# A nanobody against a molybdopterin sulfur carrier

The target, a Kickxellaceae sulfur carrier required for molybdopterin biosynthesis: MVSVKVLYFASARDAAKNLEYETVTLSEDTGPRMTSVVDAITRRHPGLAAVLQTAAFSHNQVYCSGDDLEDIQVKDGDEIGIIPPVSGG

The starting nanobody: QVQLVESGGGLVQAGGSLRLSCAASGFTVSEYNMYWYRQAPGKEREWVAAIIVVFGATRYADSVKGRFTISRDNAKNTVYLQMNSLKPEDTAVYYCNVPIESDDGIVYYYWGQGTQVTVSA

This is the structural model for those sequences.
């Protein structure tokens, strides 16, 4: 199993019931996609759907674009940052 | 019970087209990210195409961009892969995939049994 930590910043935290972070666990040992993590958190927190349209993302503290998420595979212990723009929405 | 059944594979000449279908049951295709993967003999399974619900977007691997189109028919609960301008390099077993988070908080990956696509030179 792969477990990743999702960190919520600014308006993302507001949309995620004020959680600073939470864990997503995936049963696939090889090649789980970052988009599966994003889908899981959106189902847990429907209000994130709007926030995610304009948010930046980080993968282990490295900035990544929403357009690139489908190519990113996550590993056990990875951290994913959800970083909305400065306006906070 | 989540089930995925691929169909539409076959033998086709280079330059030809095929349309693959993935009939889904046990979930609603419009509510989940849906993926196509393929696996050629002696190679690892590789991602081909996706529908990403939160972004309302389709995405493609560079090797198929401009030639393949993923779509869905919500009334039939079915996802399609339209494959045009086929090349021998596209020869593979094609798999439909859906990741679904269950009540235990774990995201499970569900796969169909695959459909063979063979592209002759």
């Amino acid at each position: 199993m792969v477990s990743v930590k999702v960190l919520y910043f600014a308006s993302a935290r507001d949309a995620a019931k004020n959680l600073e972070y939470e864990t997503v666990t995936l049963s696939e040992d090889t090649g789980p996609r970052m988009t599966s993590v994003v889908d899981a958190i959106t189902r847990r927190h429907p209000g994130l759907a709007a926030v995610l349209q304009t948010a930046a993302f980080s993968h282990n503290q490295v900035y990544c674009s929403g357009d690139d998420l489908e190519d990113i595979q996550v590993k056990d212990g990875d951290e994913i940052g959800i970083i909305p723009p400065v306006s906070g929405g | 019970q989540v089930q995925l059944v691929e169909s539409g594979g076959g033998l086709v000449q280079a330059g030809g087209s095929l349309r693959l279908s993935c009939a889904a049951s046990g979930f609603t295709v419009s509510e989940y990210n849906m993926y196509w993967y393929r696996q050629a003999p002696g190679k690892e399974r590789e991602w081909v195409a996706a529908i990403i619900v939160v972004f309302g977007a389709t995405r493609y691997a560079d090797s198929v961009k401009g030639r393949f189109t993923i779509s869905r028919d919500n009334a039939k609960n079915t996802v399609y892969l339209q494959m045009n301008s086929l090349k021998p390099e596209d020869t593979a077993v094609y798999y439909c995939n859906v990741p679904i988070e269950s009540d235990d908080g774990i995201v499970y990956y569900y796969w169909g049994q695959g459909t063979q696509v063979t592209v002759s030179a």

The site spans a strand edge and neighboring helices. The binder's CDR3 runs along target residues Thr25 to Ser27, CDR1 meets the target helix from Thr35 to Arg44, and CDR2 reaches the target's hydrophobic Leu52, Phe57 and Leu69 and acidic Asp67 and Glu70. Numbering is sequential along each chain.

Nothing here is measured: all structures and outcomes are computed predictions. Each mutant is built on the best design so far, the baseline.

## CDR3 and the strand edge

Relative to the baseline, I106G is predicted to strongly disfavor complex formation. Binder Ile106 rests against target Met1 and Thr25, and with glycine the binder cannot be placed reliably. Losing that nonpolar surface is a likely cause, perhaps compounded by a floppier loop.

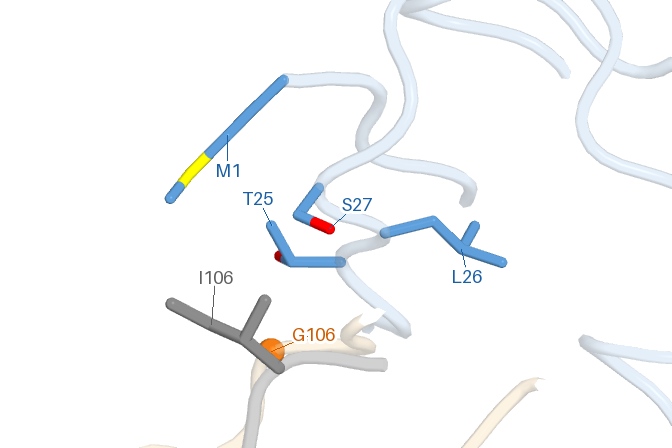
I106G overlaid on the baseline pose near target Met1 and Thr25, with the old side chain gray, the new residue orange and the target blue. The close-ups each come from a single predicted structure, whose polar contacts are dashed; a bond that most other predictions lack is treated as absent in the text.

The V107I mutant shows a predicted gain in affinity and becomes the baseline. Binder Val107 makes backbone hydrogen bonds with target Thr25 and Ser27 and leans on Leu26. Isoleucine keeps all this and also reaches target Val24 and Ala40, so its extra carbon may improve the fit in this background.

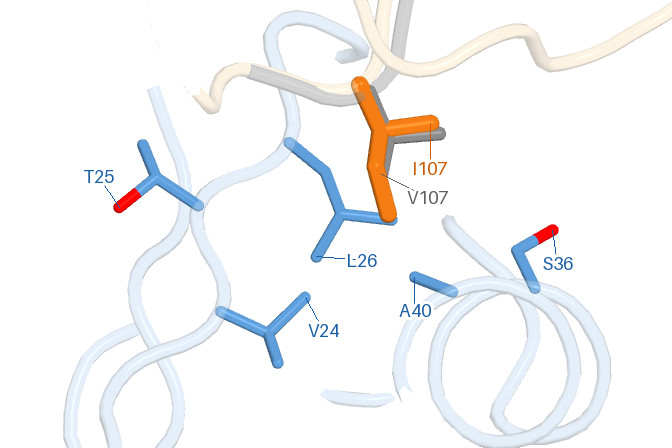
V107I beside target Val24, Leu26 and Ala40.

Engineered into the baseline, P99A+Y109F tightens predicted binding, and both changes are carried forward. Binder Pro99 sits against target Ser36, whereas alanine only grazes Ser36 and Asp39. Phenylalanine at 109 keeps the ring's contacts with target Leu26, Glu28 and Pro32 but gives up hydrogen bonds to Ser36 and the Arg33 backbone. Binder Trp47 also picks up contact with target Arg33. The trimmed side chains may let the surfaces settle together, though neither change can be credited alone.

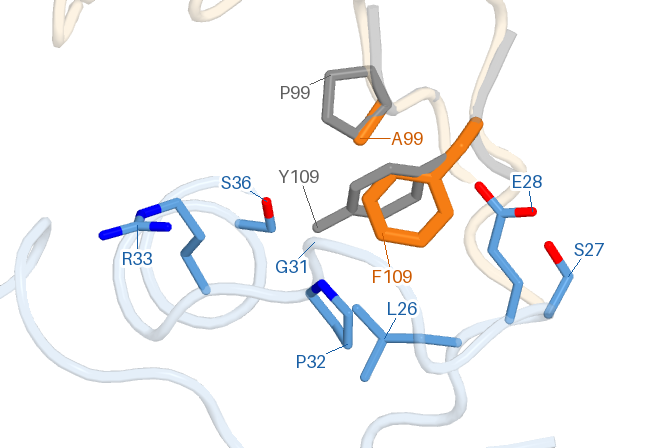
P99A+Y109F with target Leu26, Pro32, Arg33 and Ser36.

## The charged contacts and the CDR3 backbone

Against the target, R59T+Y108N is predicted to perform far worse than the baseline. Binder Arg59 forms salt bridges with target Asp67 and Glu70, and binder Tyr108 lies against target Ser27. The mutant has no convincing docked arrangement. Short, neutral threonine cannot replace those bridges, but losing the aromatic ring may matter too.

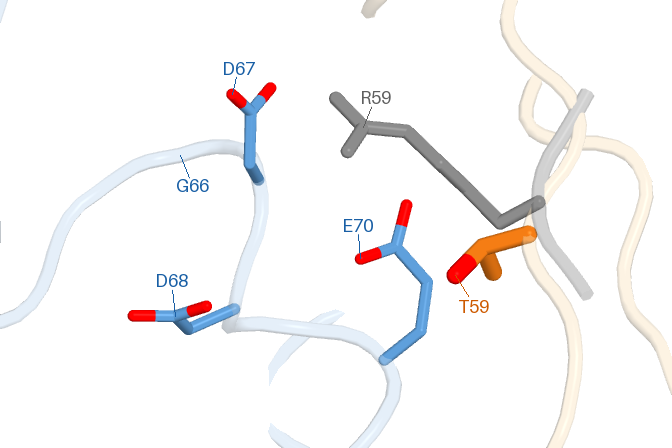
R59T near target Asp67 and Glu70.

Should the binder carry I106K+I107P, its affinity is expected to fall sharply. Binder Ile106 now touches target Met1, Thr25 and Ser27, while binder Ile107 pairs with the target backbone. With both replaced, the binding geometry becomes uncertain. Lysine brings charge to a packing position and proline lacks an amide hydrogen, so either could be responsible.

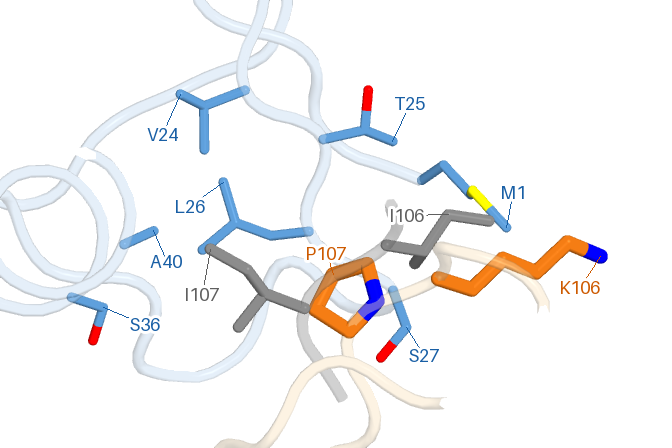
I106K+I107P overlaid on the baseline pose along target Met1 and Val24 to Ser27.

Carrying E101P, the modelled complex appears much less stable than the baseline. Binder Glu101 forms a salt bridge with target Arg44, and the proline mutant finds no dependable placement. Proline removes the charge and restricts the backbone, and this mutant cannot separate the two effects.

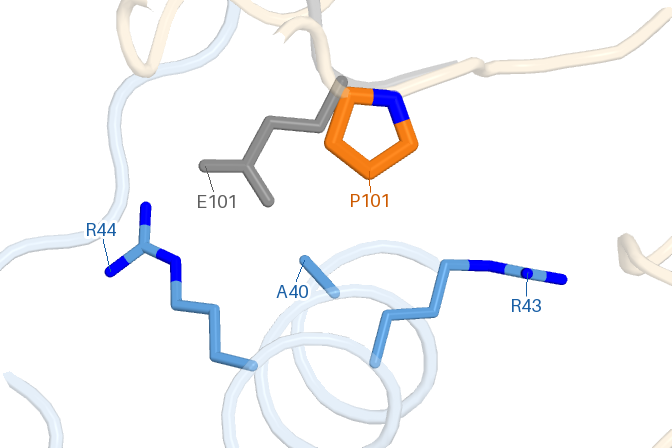
E101P overlaid on the baseline pose near target Arg43 and Arg44.

## CDR1 and CDR2 on the helices

Relative to the baseline, V54Q seems in the prediction to disfavor the complex heavily. Binder Val54 sits on target Ala49, with its backbone hydrogen-bonded to Gln53. Glutamine lies against target Thr42 instead. Binder Phe55 loses target Phe57 and Leu69, and binder Asn33 loses its bond to the target Thr35 backbone, suggesting that the longer, polar side chain displaces its neighbors.

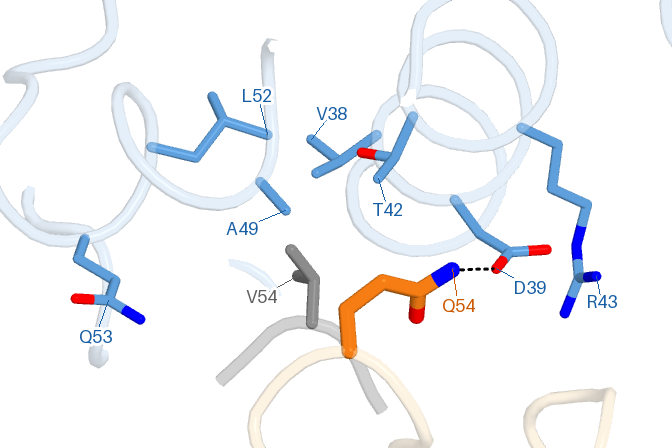
V54Q among target Thr42, Ala49 and Gln53.

For Y35L, the computed result is a large loss in affinity. Binder Tyr35 hydrogen-bonds to target Thr35, while leucine has no hydroxyl and merely brushes target Glu70. Binder Asn33 and Ile52 also lose their contacts with target Thr35, and binder Trp47 leaves target Arg33. The tyrosine probably helps hold this whole cluster in register.

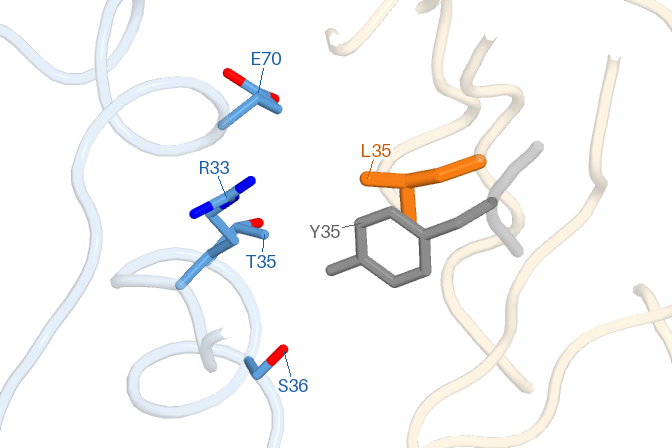
Y35L with target Arg33, Thr35 and Glu70.

## The strand edge and the CDR2 patches

Introduced alone into the baseline, I107P greatly loosens predicted binding. The backbone bonds from binder Ile107 to target Thr25 and Ser27 give way to a poorly defined complex, as one might expect when proline interrupts strand pairing. This change suffices to explain the I106K+I107P result, leaving the effect of lysine unknown.

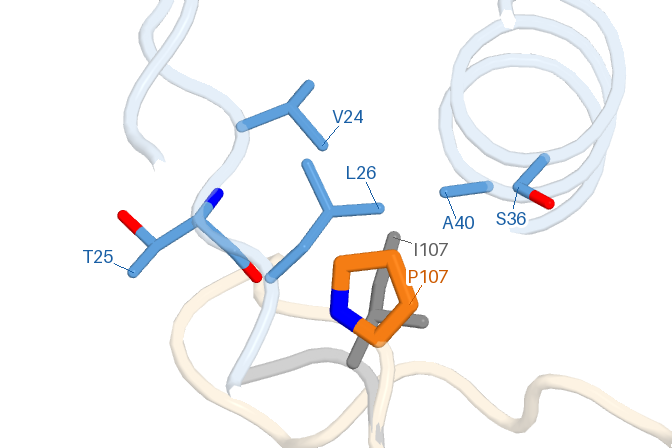
I107P overlaid on the baseline pose beside target Val24, Thr25 and Leu26.

The I106D mutant performs far worse than the baseline in the prediction. Where isoleucine covers target Met1, Thr25 and Ser27, aspartate yields no trustworthy pose. A carboxylate is presumably costly to strip of water here and offers little nonpolar surface in return.

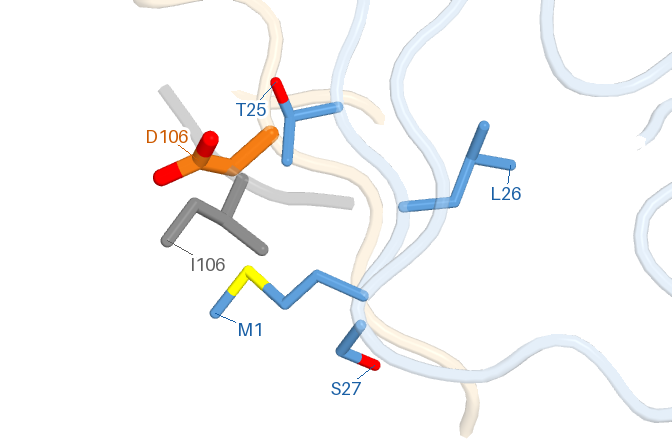
I106D overlaid on the baseline pose near target Met1, Thr25 and Ser27.

If the binder carries R59L, its affinity is expected to drop steeply. The salt bridges to target Asp67 and Glu70 disappear, leaving a glancing contact with Glu70. Binder Trp47 loses target Arg33, although binder Ile106 gains target Leu26. This acidic patch seems to call for a long, positive side chain, consistent with the earlier threonine mutant.

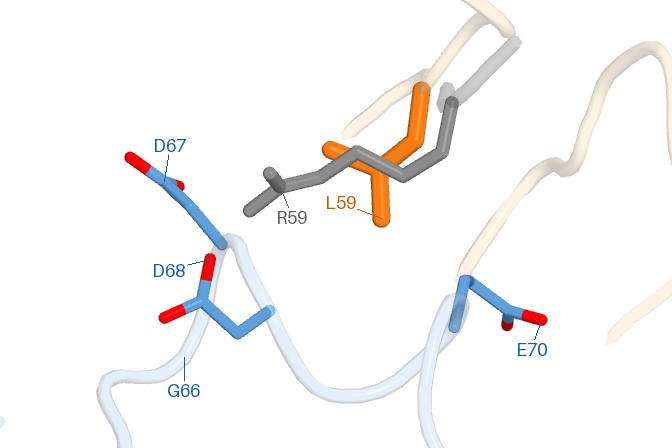
R59L facing target Asp67 and Glu70.

With F55H+Y108D, the computed complex looks far less stable than the baseline. Binder Phe55 nestles among target Leu52, Phe57 and Leu69, whereas histidine turns to hydrogen-bond with target Gln53. Aspartate at 108 hardly reaches target Ser27, which the tyrosine covers. Binder Asn33 and Ile52 lose contacts with target Thr35, as binder Trp47 does with target Arg33. Vacating the hydrophobic patch is a plausible cause, but neither change is tested alone.

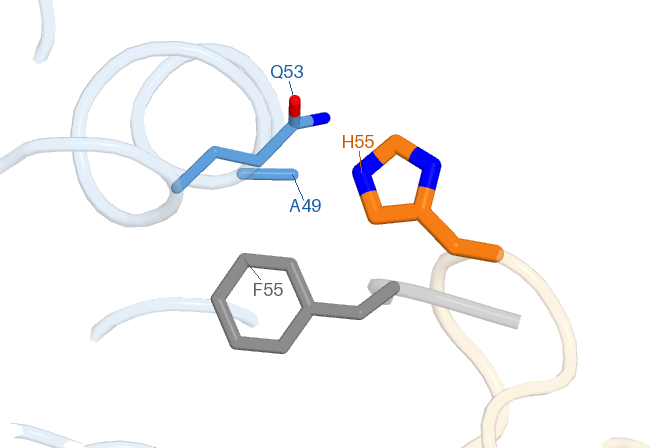
F55H near target Ala49 and Gln53, with the baseline binder overlaid on the mutant pose.

## Along CDR3, from helix to strand

Compared with the baseline, E101Q is predicted to make complex formation much less favorable. Glutamine keeps roughly the shape of binder Glu101 but cannot form its salt bridge to target Arg44, and no reliable pose emerges. Taken with E101P, this points to the negative charge itself as important.

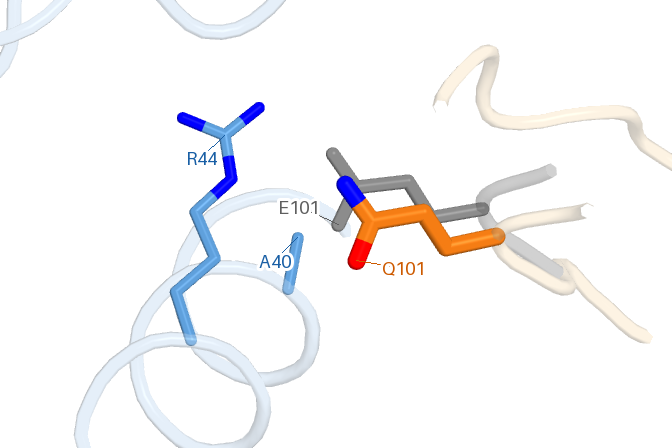
E101Q overlaid on the baseline pose near target Ala40 and Arg44.

The A99R mutant gives a large loss in predicted affinity. Alanine only skims target Ser36 and Asp39. Arginine adds a hydrogen bond to Ser36, but binder Trp47 loses target Arg33. The added bulk, or positive charge near that target arginine, may cost more than the bond returns.

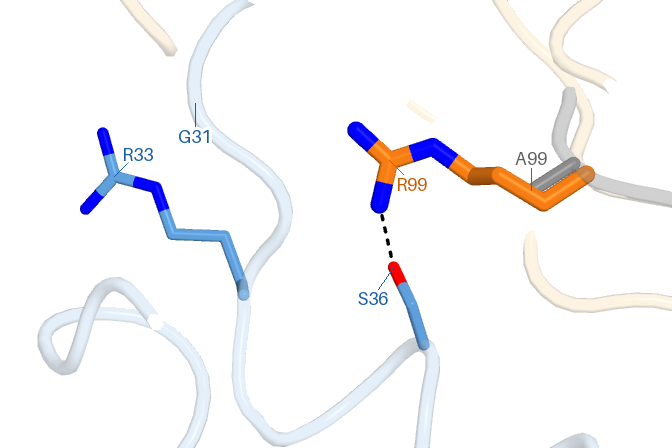
A99R beside target Gly31, Arg33 and Ser36.

Built into the baseline, I106S weakens modelled binding severely. Serine replaces the side chain that spans target Met1, Thr25 and Ser27, and the binder's position is again unresolved. Since glycine, aspartate and serine all fare badly, lost hydrophobic bulk is a simpler explanation than flexibility or charge alone.

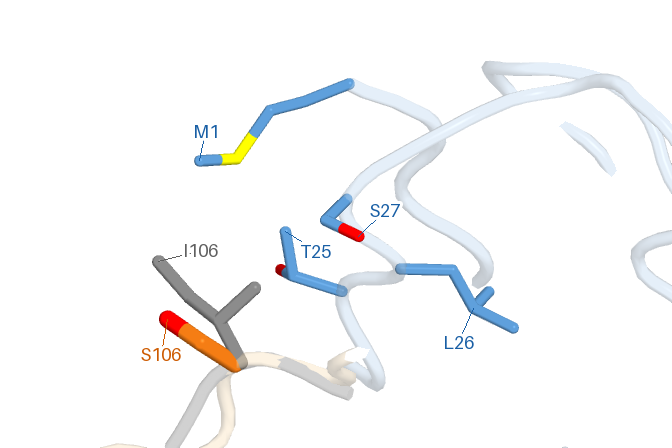
I106S overlaid on the baseline pose near target Met1, Thr25 and Ser27.

Against the target, I107V is predicted to perform better than the baseline, and it is kept. Restoring valine gives up target Val24 and Ala40 while preserving the Leu26 contact and the backbone bonds to Thr25 and Ser27. The contacts do not explain the gain. P99A+Y109F has arrived since isoleucine was favored, so the preference may depend on those neighbors.

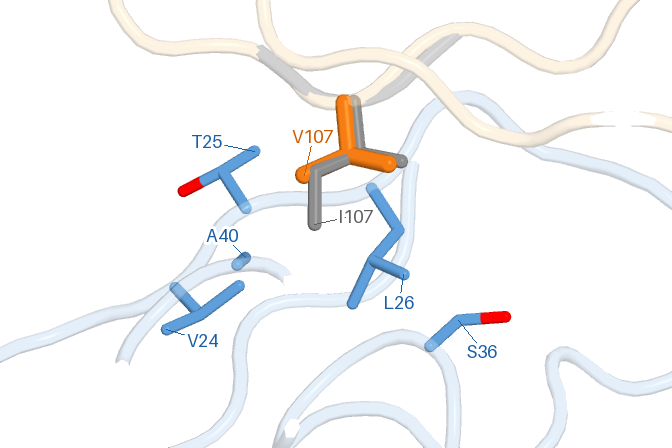
I107V beside target Val24, Leu26 and Ala40.

Should the binder carry D103S, its affinity is expected to hold about steady, and the baseline stays as it is. Neither aspartate nor serine makes a lasting contact with the target, which probably explains the indifference.

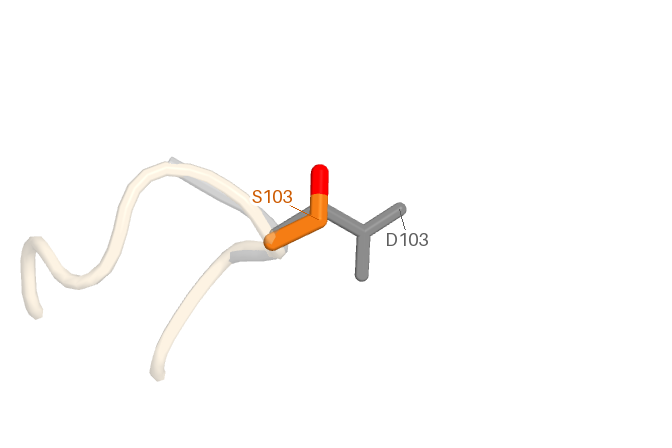
D103S, with no target residue close enough to be drawn.

## The whole interface

The best design overall carries P99A+Y109F: QVQLVESGGGLVQAGGSLRLSCAASGFTVSEYNMYWYRQAPGKEREWVAAIIVVFGATRYADSVKGRFTISRDNAKNTVYLQMNSLKPEDTAVYYCNVAIESDDGIVYFYWGQGTQVTVSA

It is predicted to be far better than the starting nanobody, and its interface is modelled with confidence.

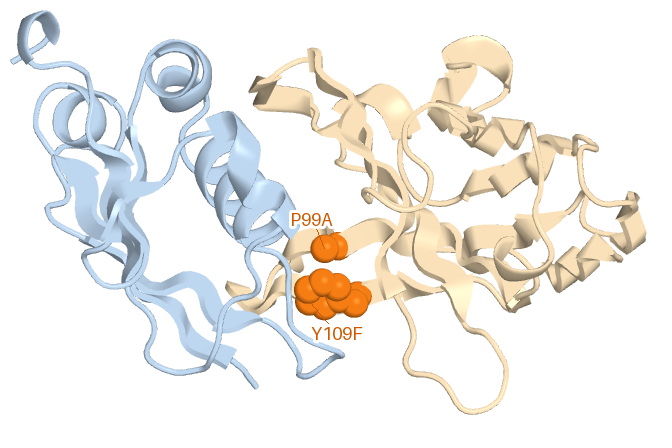
The whole complex, with the target pale blue, the binder pale orange and the side chains of P99A+Y109F as orange spheres.

The predictions favor a binder whose CDR3 pairs with the target backbone at Thr25 and Ser27, using valine or isoleucine at 107 (valine in the best design) beside a bulky hydrophobic residue at 106. They favor two charge pairs, binder Glu101 with target Arg44 and binder Arg59 with the target's Asp67 and Glu70 patch. On the helices they prefer binder Tyr35 against target Thr35 and a compact, nonpolar binder Val54, probably with binder Phe55 filling the adjacent hydrophobic patch. Binder Ala99 and Phe109 are favored as a pair, and position 103 tolerates serine.

The binder changes they argue against are proline at 107, small or polar residues at 106, loss of the charge at 59 or 101, leucine at 35, glutamine at 54 and arginine at 99.